An arginine on a loop, just ahead of a strand, marks one end of the site on this target, a halobacterial output domain-containing protein from Natronococcus. The site runs along that strand and across neighbouring helices.

Target sequence: MSGASPSGQDTVSVEIVRRVAERTDREPENLPSLHRVIDSEALDSLFEPPQIDRQQRGGVEFSYAGYYVTVPFDETREITVSEGPTS

The starting minibinder has 75 residues: PSEEVEELLELLISLMREYNGIFKIYTEDGVIYIVYEDEDGDKVVAYFDINDDPERIKKVLRFFLKFYEKKLKNQ

Predicted complex (target, then binder):
């Protein structure tokens, strides 16, 4: 049961890499850089204003490091990491 | 409903014409989906409620525009 690290206020991009690293049992620095797939600053900016009233529908999803990552706008829903479809 | 959102969406659509068949935009139940999927298995989806905060919608569209630019430069 991996708990939150002492810096539990990480950006969405950092959280994604951490969750994928946990799935692969590898250190985050041994994963491909997230910014090679998507613009991590643009991704993080989607979640800066915590407006969770009427915009619970929405989010982003993408392939990263052999996994499929889902990031809903709704802060009460979890970031998920699942095995991507086979090629 | 922002005119800036409409302008960004039109810009995105015009750019996606150059990437024939890989980009899709559609709506379902008041949600707009923007989908990229190539033959290498790279997939990116962004989706949002059409009535969402215009500032968030603009950020989603810009996120996808930046992704599009990154794909062109890596080609």
């Amino acid at each position: 049961m991996s708990g939150a690290s002492p810096s539990g206020q990480d950006t969405v991009s950092v959280e994604i890499v951490r969750r994928v690293a946990e799935r692969t049992d590898r250190e985050p620095e041994n994963l491909p850089s997230l910014h090679r797939v998507i613009d991590s600053e643009a991704l993080d900016s989607l979640f800066e204003p915590p407006q969770i009233d009427r915009q619970q529908r929405g989010g982003v999803e993408f392939s990263y490091a052999g996994y499929y990552v889902t990031v809903p706008f709704d802060e009460t829903r979890e970031i998920t990491v699942s095995e991507g479809p086979t090629s | 409903p922002s005119e800036e959102v409409e302008e960004l969406l039109e810009l995105l659509i015009s750019l996606m014409r150059e990437y024939n068949g890989i980009f899709k935009i559609y709506t379902e139940d008041g949600v707009i989906y923007i989908v990229y999927e190539d033959e290498d298995g790279d997939k990116v989806v962004a989706y949002f409620d059409i009535n969402d905060d215009p500032e968030r919608i603009k950020k989603v569209l810009r996120f996808f525009l930046k992704f599009y630019e990154k794909k062109l430069k890596n080609q």

Residues are numbered along each chain, so that arginine is the target's R57. The binder pairs its third strand with the target's strand and lays its second helix against the target's helices. Each step makes replacements in the parent, the best design so far. All structures and changes in binding are computed from predicted interfaces, not measured.

## Step 1

What do D29T and V45I do to the starting design? It ranks about the same, and the parent stays. The binder's loop residue 29 loses its salt bridge to target R57 but keeps a backbone hydrogen bond, so that charge pair appears dispensable. On the third strand, binder I45 pairs with target E61 through the backbone, as valine does.

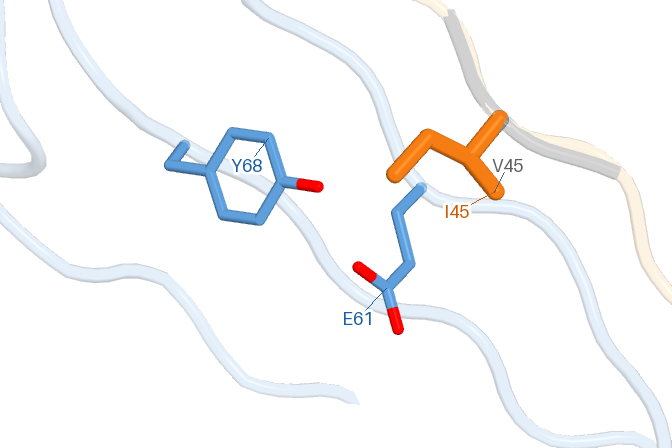
V45I near target E61 and Y68, with the old side chain gray, the new one orange and target residues blue. Each close-up shows one of several predicted models, with close polar atoms joined by dashes; the text goes by what most predictions agree on, which may be fewer bonds.

## Step 2

How do D49Q, R56A and F67L fare? They score below the parent. Binder position 49 loses its salt bridge to target R57. In the second helix, alanine 56 touches target Q51 and I52 but gives up arginine's hydrogen bond to the target's L46 backbone and its packing on F73. Either loss could matter.

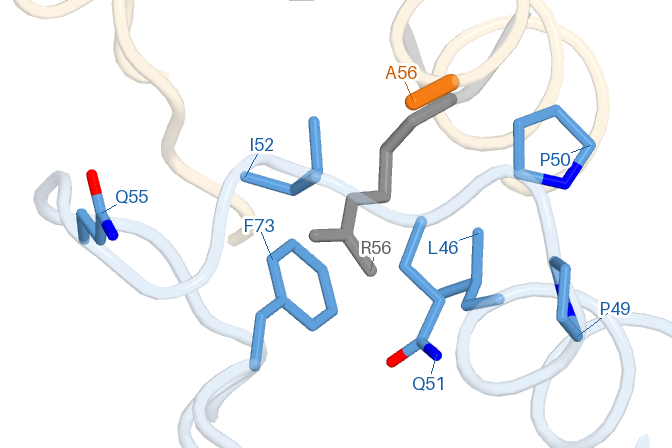
R56A with target L46, Q51, I52 and F73.

## Step 3

What follows from D29Y and V44H? The design ranks worse. Binder H44 still lies against target F62, but its neighbour K43 loses its hydrogen bonds to target S63. A bulkier, polar ring may disturb the strand pairing, though position 29 also loses its salt bridge.

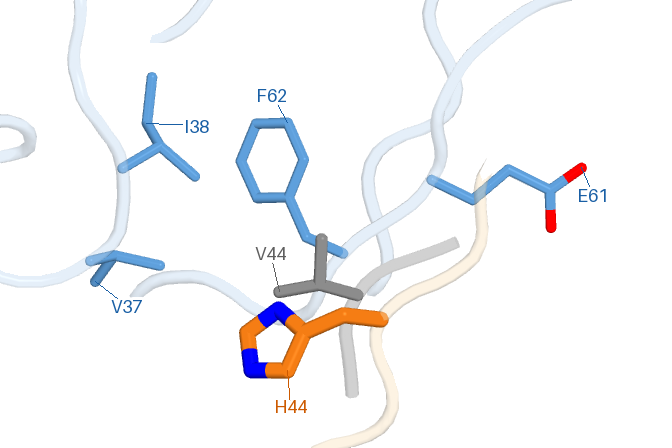
V44H with target E61 and F62.

## Step 4

Where do D29Q, V45T and Y47R land? Below the parent. Binder R47 forms a salt bridge with target E61 in place of tyrosine's packing there, while T45 keeps the backbone pairing and Q29 loses the salt bridge to target R57. The contacts offer no clear cause, but a new charge pair evidently guarantees nothing.

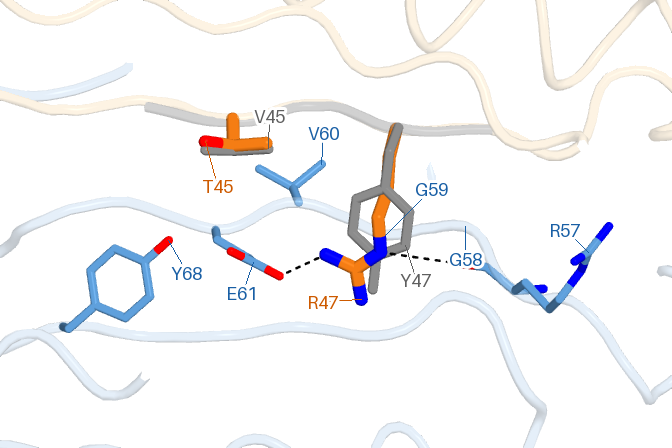
Y47R and V45T with target R57, G58, G59 and E61.

## Step 5

What happens with D29N, R56Y and F63Y? The design ranks far worse. The binder's F63, in the second helix, sits in a nonpolar pocket of target I38, A42, L43, L46 and V60. Tyrosine loses I38 and brings a hydroxyl that may be costly to bury. Binder Y56 retains arginine's contacts, making position 63 the main suspect, though it is not tested alone.

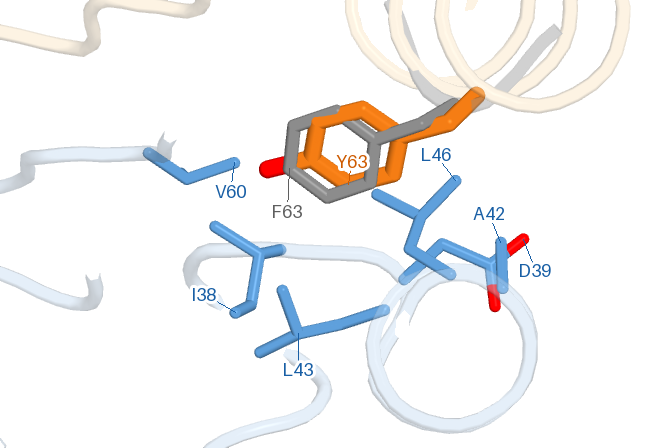
F63Y with target I38, A42, L43, L46 and V60.

## Step 6

How do Y47H, F63M and K66N compare? They score below the parent. Binder M63 reaches only target I38 and A42, suggesting that a slender chain underfills the pocket. Binder N66 also loses lysine's contact with target D39, while H47 trades packing on target E61 for a hydrogen bond.

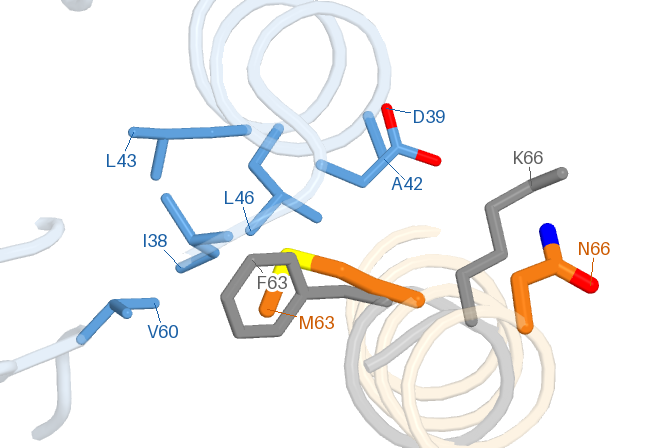
F63M and K66N with target I38, D39, A42 and L43.

## Step 7

What comes of D40N, F67T and K70I? The design ranks better and becomes the parent. Binder F67 only grazes the target, whereas T67 rests on target I38 and hydrogen-bonds to the D39 backbone. Binder I70 gives up a hydrogen bond to target H35 but lies against R36, I38 and D39. Compact, branched side chains seem to suit this stretch. Binder position 40 makes no lasting contact either way, and the credit cannot be divided.

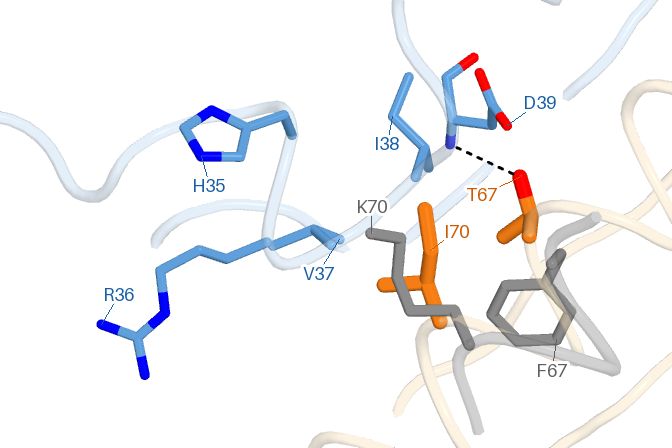
K70I and F67T with target H35, R36, I38 and D39.

## Step 8

What do D42N and K43I do? The ranking holds level, and neither is kept. Binder N42 touches target S63 as aspartate does. Binder I43 adds packing on target Y68 and preserves the hydrogen bonds to S63, which use the binder's backbone and so need no lysine.

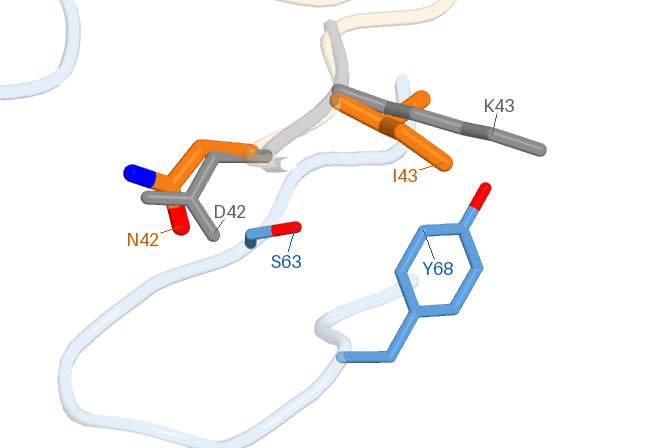
K43I and D42N with target S63 and Y68.

## Step 9

How about V44I and K66S? They score about even with the parent, which stays. Binder I44 only brushes target F62, where valine packs. Binder S66 maintains contact with target D39 and adds a hydrogen bond, so a positive charge seems unnecessary there.

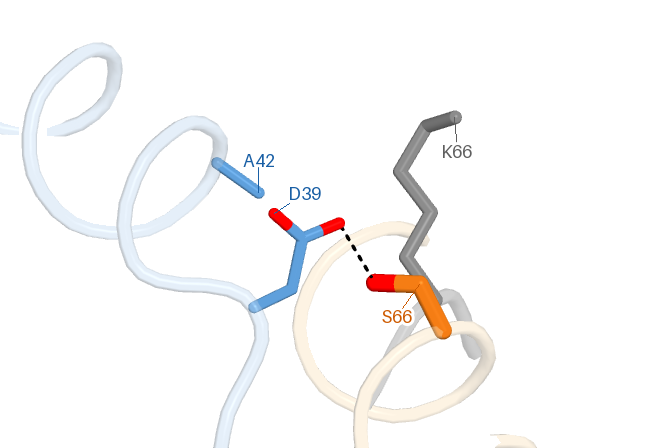
K66S with target D39 and A42.

## Step 10

Where do Y47L and K71E leave the design? It ranks worse. Binder L47 keeps most of tyrosine's contacts but loses target V60. Binder position 71 hardly meets the target, yet T67 nearby loses its hydrogen bond to target D39. The charge reversal might be unfavourable beside this acidic target, but either replacement could be responsible.

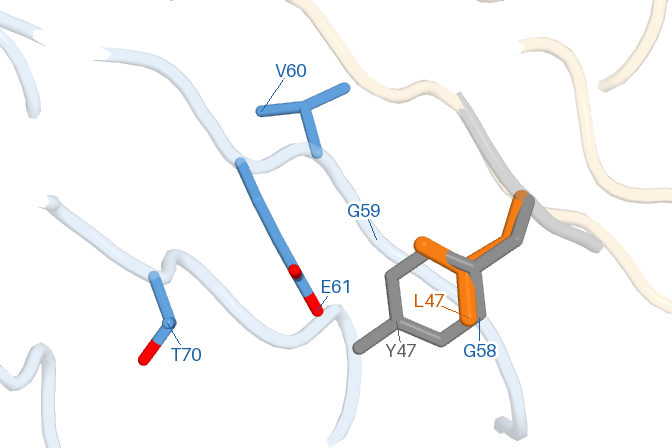
Y47L with target G58, G59, V60 and E61.

## Step 11

What is the effect of V31I, A46V and V60K? The ranking barely moves, so the parent stands. Binder I31 still rests on target R57, and V46 scarcely reaches the target. In the second helix, binder K60 retains valine's packing on target L46 and F73 and hydrogen-bonds to Q56. Its flexibility probably lets the charged tip escape the nonpolar surface.

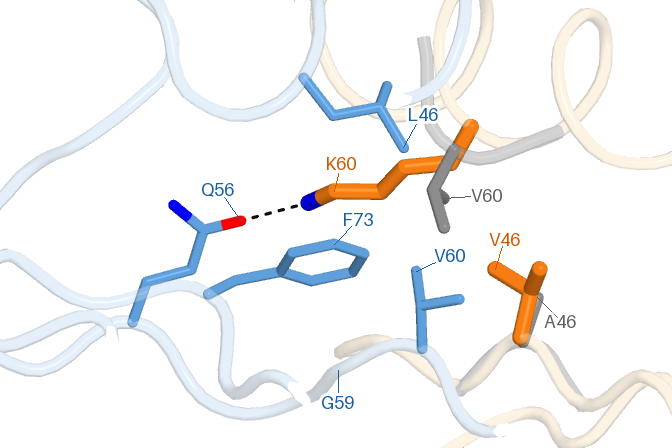
V60K and A46V with target L46, Q56 and F73.

## Step 12

How do Y47S and F63W turn out? They rank alongside the parent and are not kept. Binder W63 holds phenylalanine's pocket contacts, adds target D39 and F62, and hydrogen-bonds to the D39 backbone. The pocket apparently accepts a larger ring whose polar group can find a partner. Binder S47 sheds tyrosine's packing but stays paired with target G59.

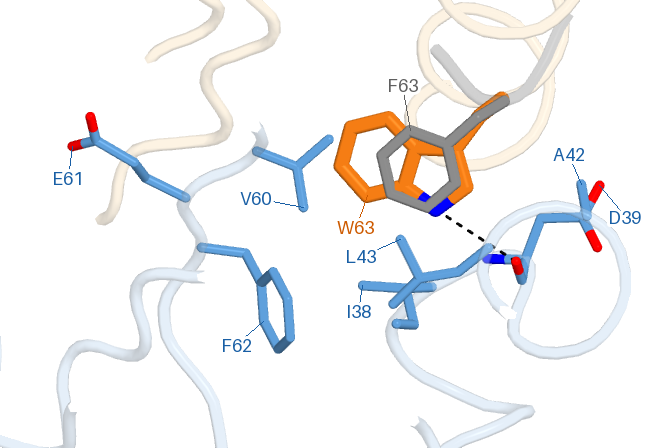
F63W with target I38, D39, A42, L43 and F62.

## Step 13

What happens when Y47S joins K66S? The design scores level with the parent, which remains. Binder S47 adds a hydrogen bond to the target's G59 backbone, perhaps offsetting the lost ring, and S66 again bonds to target D39.

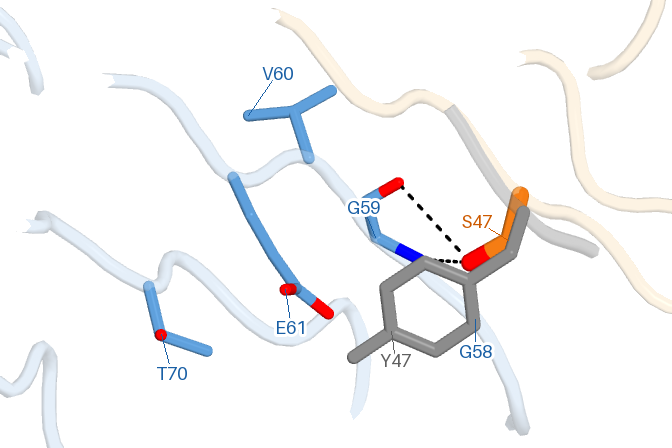
Y47S with target G58, G59, V60 and E61.

## Step 14

How do F48G, D52M and D53N fare? The result scores below the parent. The contacts hardly explain it: binder M52 still touches target Q56, and N53 gains a hydrogen bond to it. Binder F48 has little target contact, but swapping a large ring for flexible glycine may destabilize the binder's own third strand.

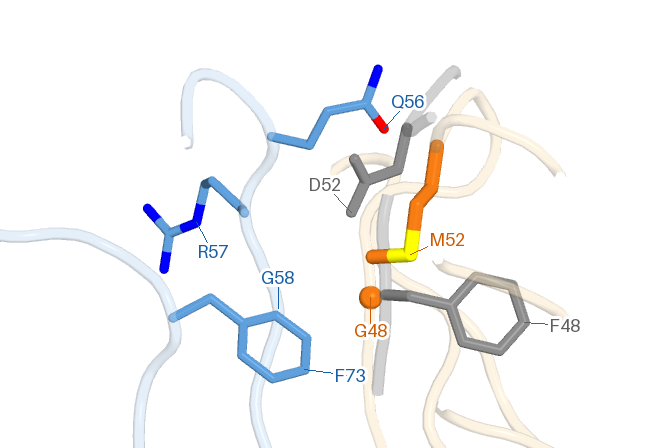
D52M and F48G with target Q56, R57 and F73.

## Step 15

What do V44I and V60A bring? This pair ranks better and is carried forward. Binder A60 keeps target L46 and lets go of F73, while binder F63 gains target F62 and K43 regains target Y68. The smaller residue may let the helix settle differently over the pocket. V44I, again only brushing F62, gives no gain in step 9, which points toward alanine without proving it.

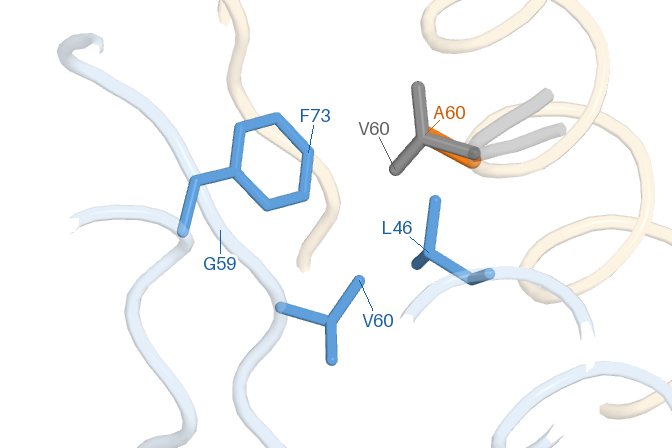
V60A with target L46, V60 and F73.

## Step 16

Where do V45A, D52E and A60Y land? The design ranks worse. Binder Y60 adds contacts with target G59 and V60, but binder R56 loses target L46 and Q56. A rigid ring may crowd a space that flexible lysine can negotiate. Binder A45 also loses packing on target E61, and E52 largely leaves target Q56, so the cause is uncertain.

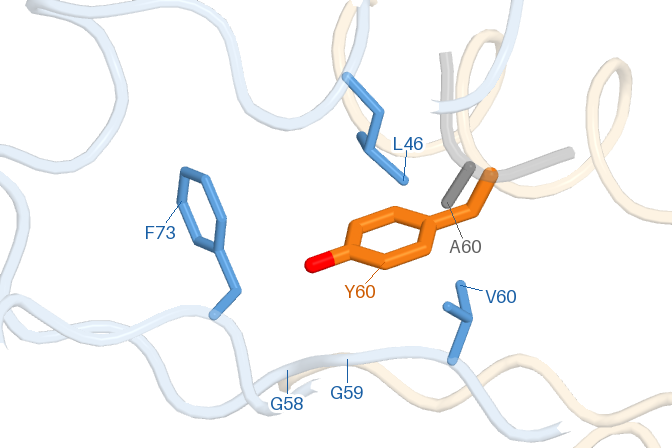
A60Y with target L46, G59, V60 and F73.

## Step 17

What results from Y47S and I50V? The ranking is essentially unchanged, and the parent stays. Binder S47 again gives up packing while holding the target's G59 backbone. Binder position 50, in a loop, has no lasting contact before or after.

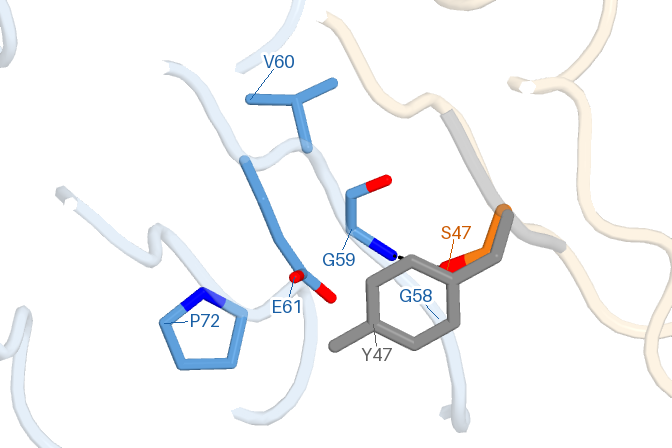
Y47S with target G58, G59 and E61.

## Step 18

How do K43Y, A46K and D49N compare? They score far below the parent. The complex can no longer be placed reliably, so new contacts cannot be read. All three alter the binder's pairing strand, where K43 bonds to target S63 and D49 forms a salt bridge with target R57. Which replacement does the damage is unknown.

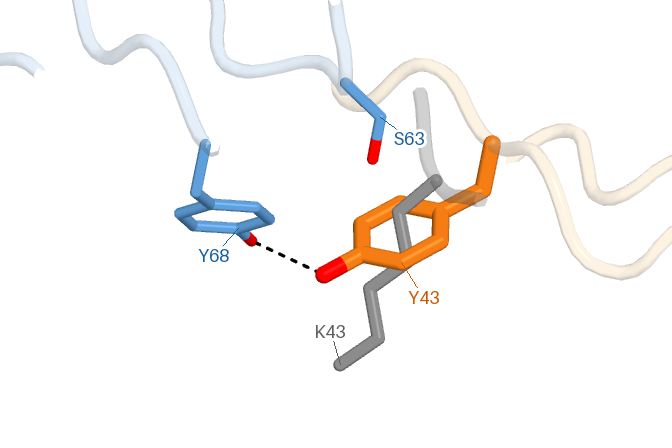
K43Y with target S63 and Y68.

## What the predictions favor

The best design comes from step 15 and carries D40N, V44I, V60A, F67T and K70I. It ranks better than the start, and its predicted interface is confident.

Final sequence: PSEEVEELLELLISLMREYNGIFKIYTEDGVIYIVYEDENGDKIVAYFDINDDPERIKKALRFFLKTYEIKLKNQ

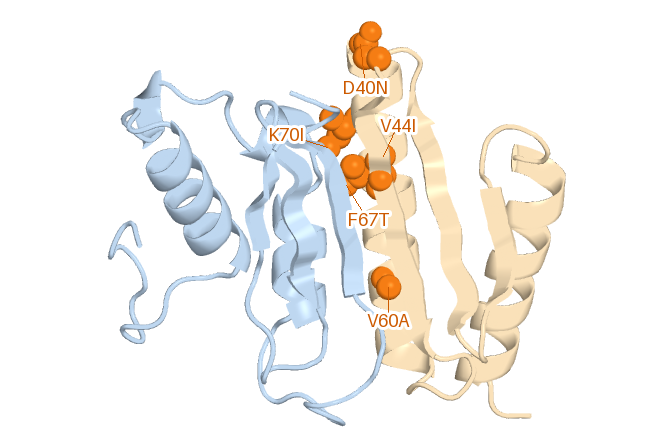
The final complex, with the target pale blue, the binder pale orange and side chains that differ from the start as orange spheres.

The predictions favor a binder strand whose positions 43, 45 and 47 pair with target S63, E61 and G59 through the backbone. Lysine or isoleucine serves at binder 43, valine or isoleucine at 44 and 45, and tyrosine or serine at 47. Binder D49, facing target R57, and R56, over target L46 and F73, are worth keeping, although neither is tested alone.

On the binder's helix, they favor phenylalanine or tryptophan at 63 for the pocket around target I38, A42 and L43, with a small residue at 60. Lysine or serine at 66 meets target D39, and threonine at 67 with isoleucine at 70 covers target I38 and its neighbours.

The binder residues to avoid, all judged in combination with other replacements, are tyrosine or methionine at 63, tyrosine at 60, histidine at 44, arginine, histidine or leucine at 47, and glycine at 48. Changing positions 43, 46 and 49 together also calls for caution.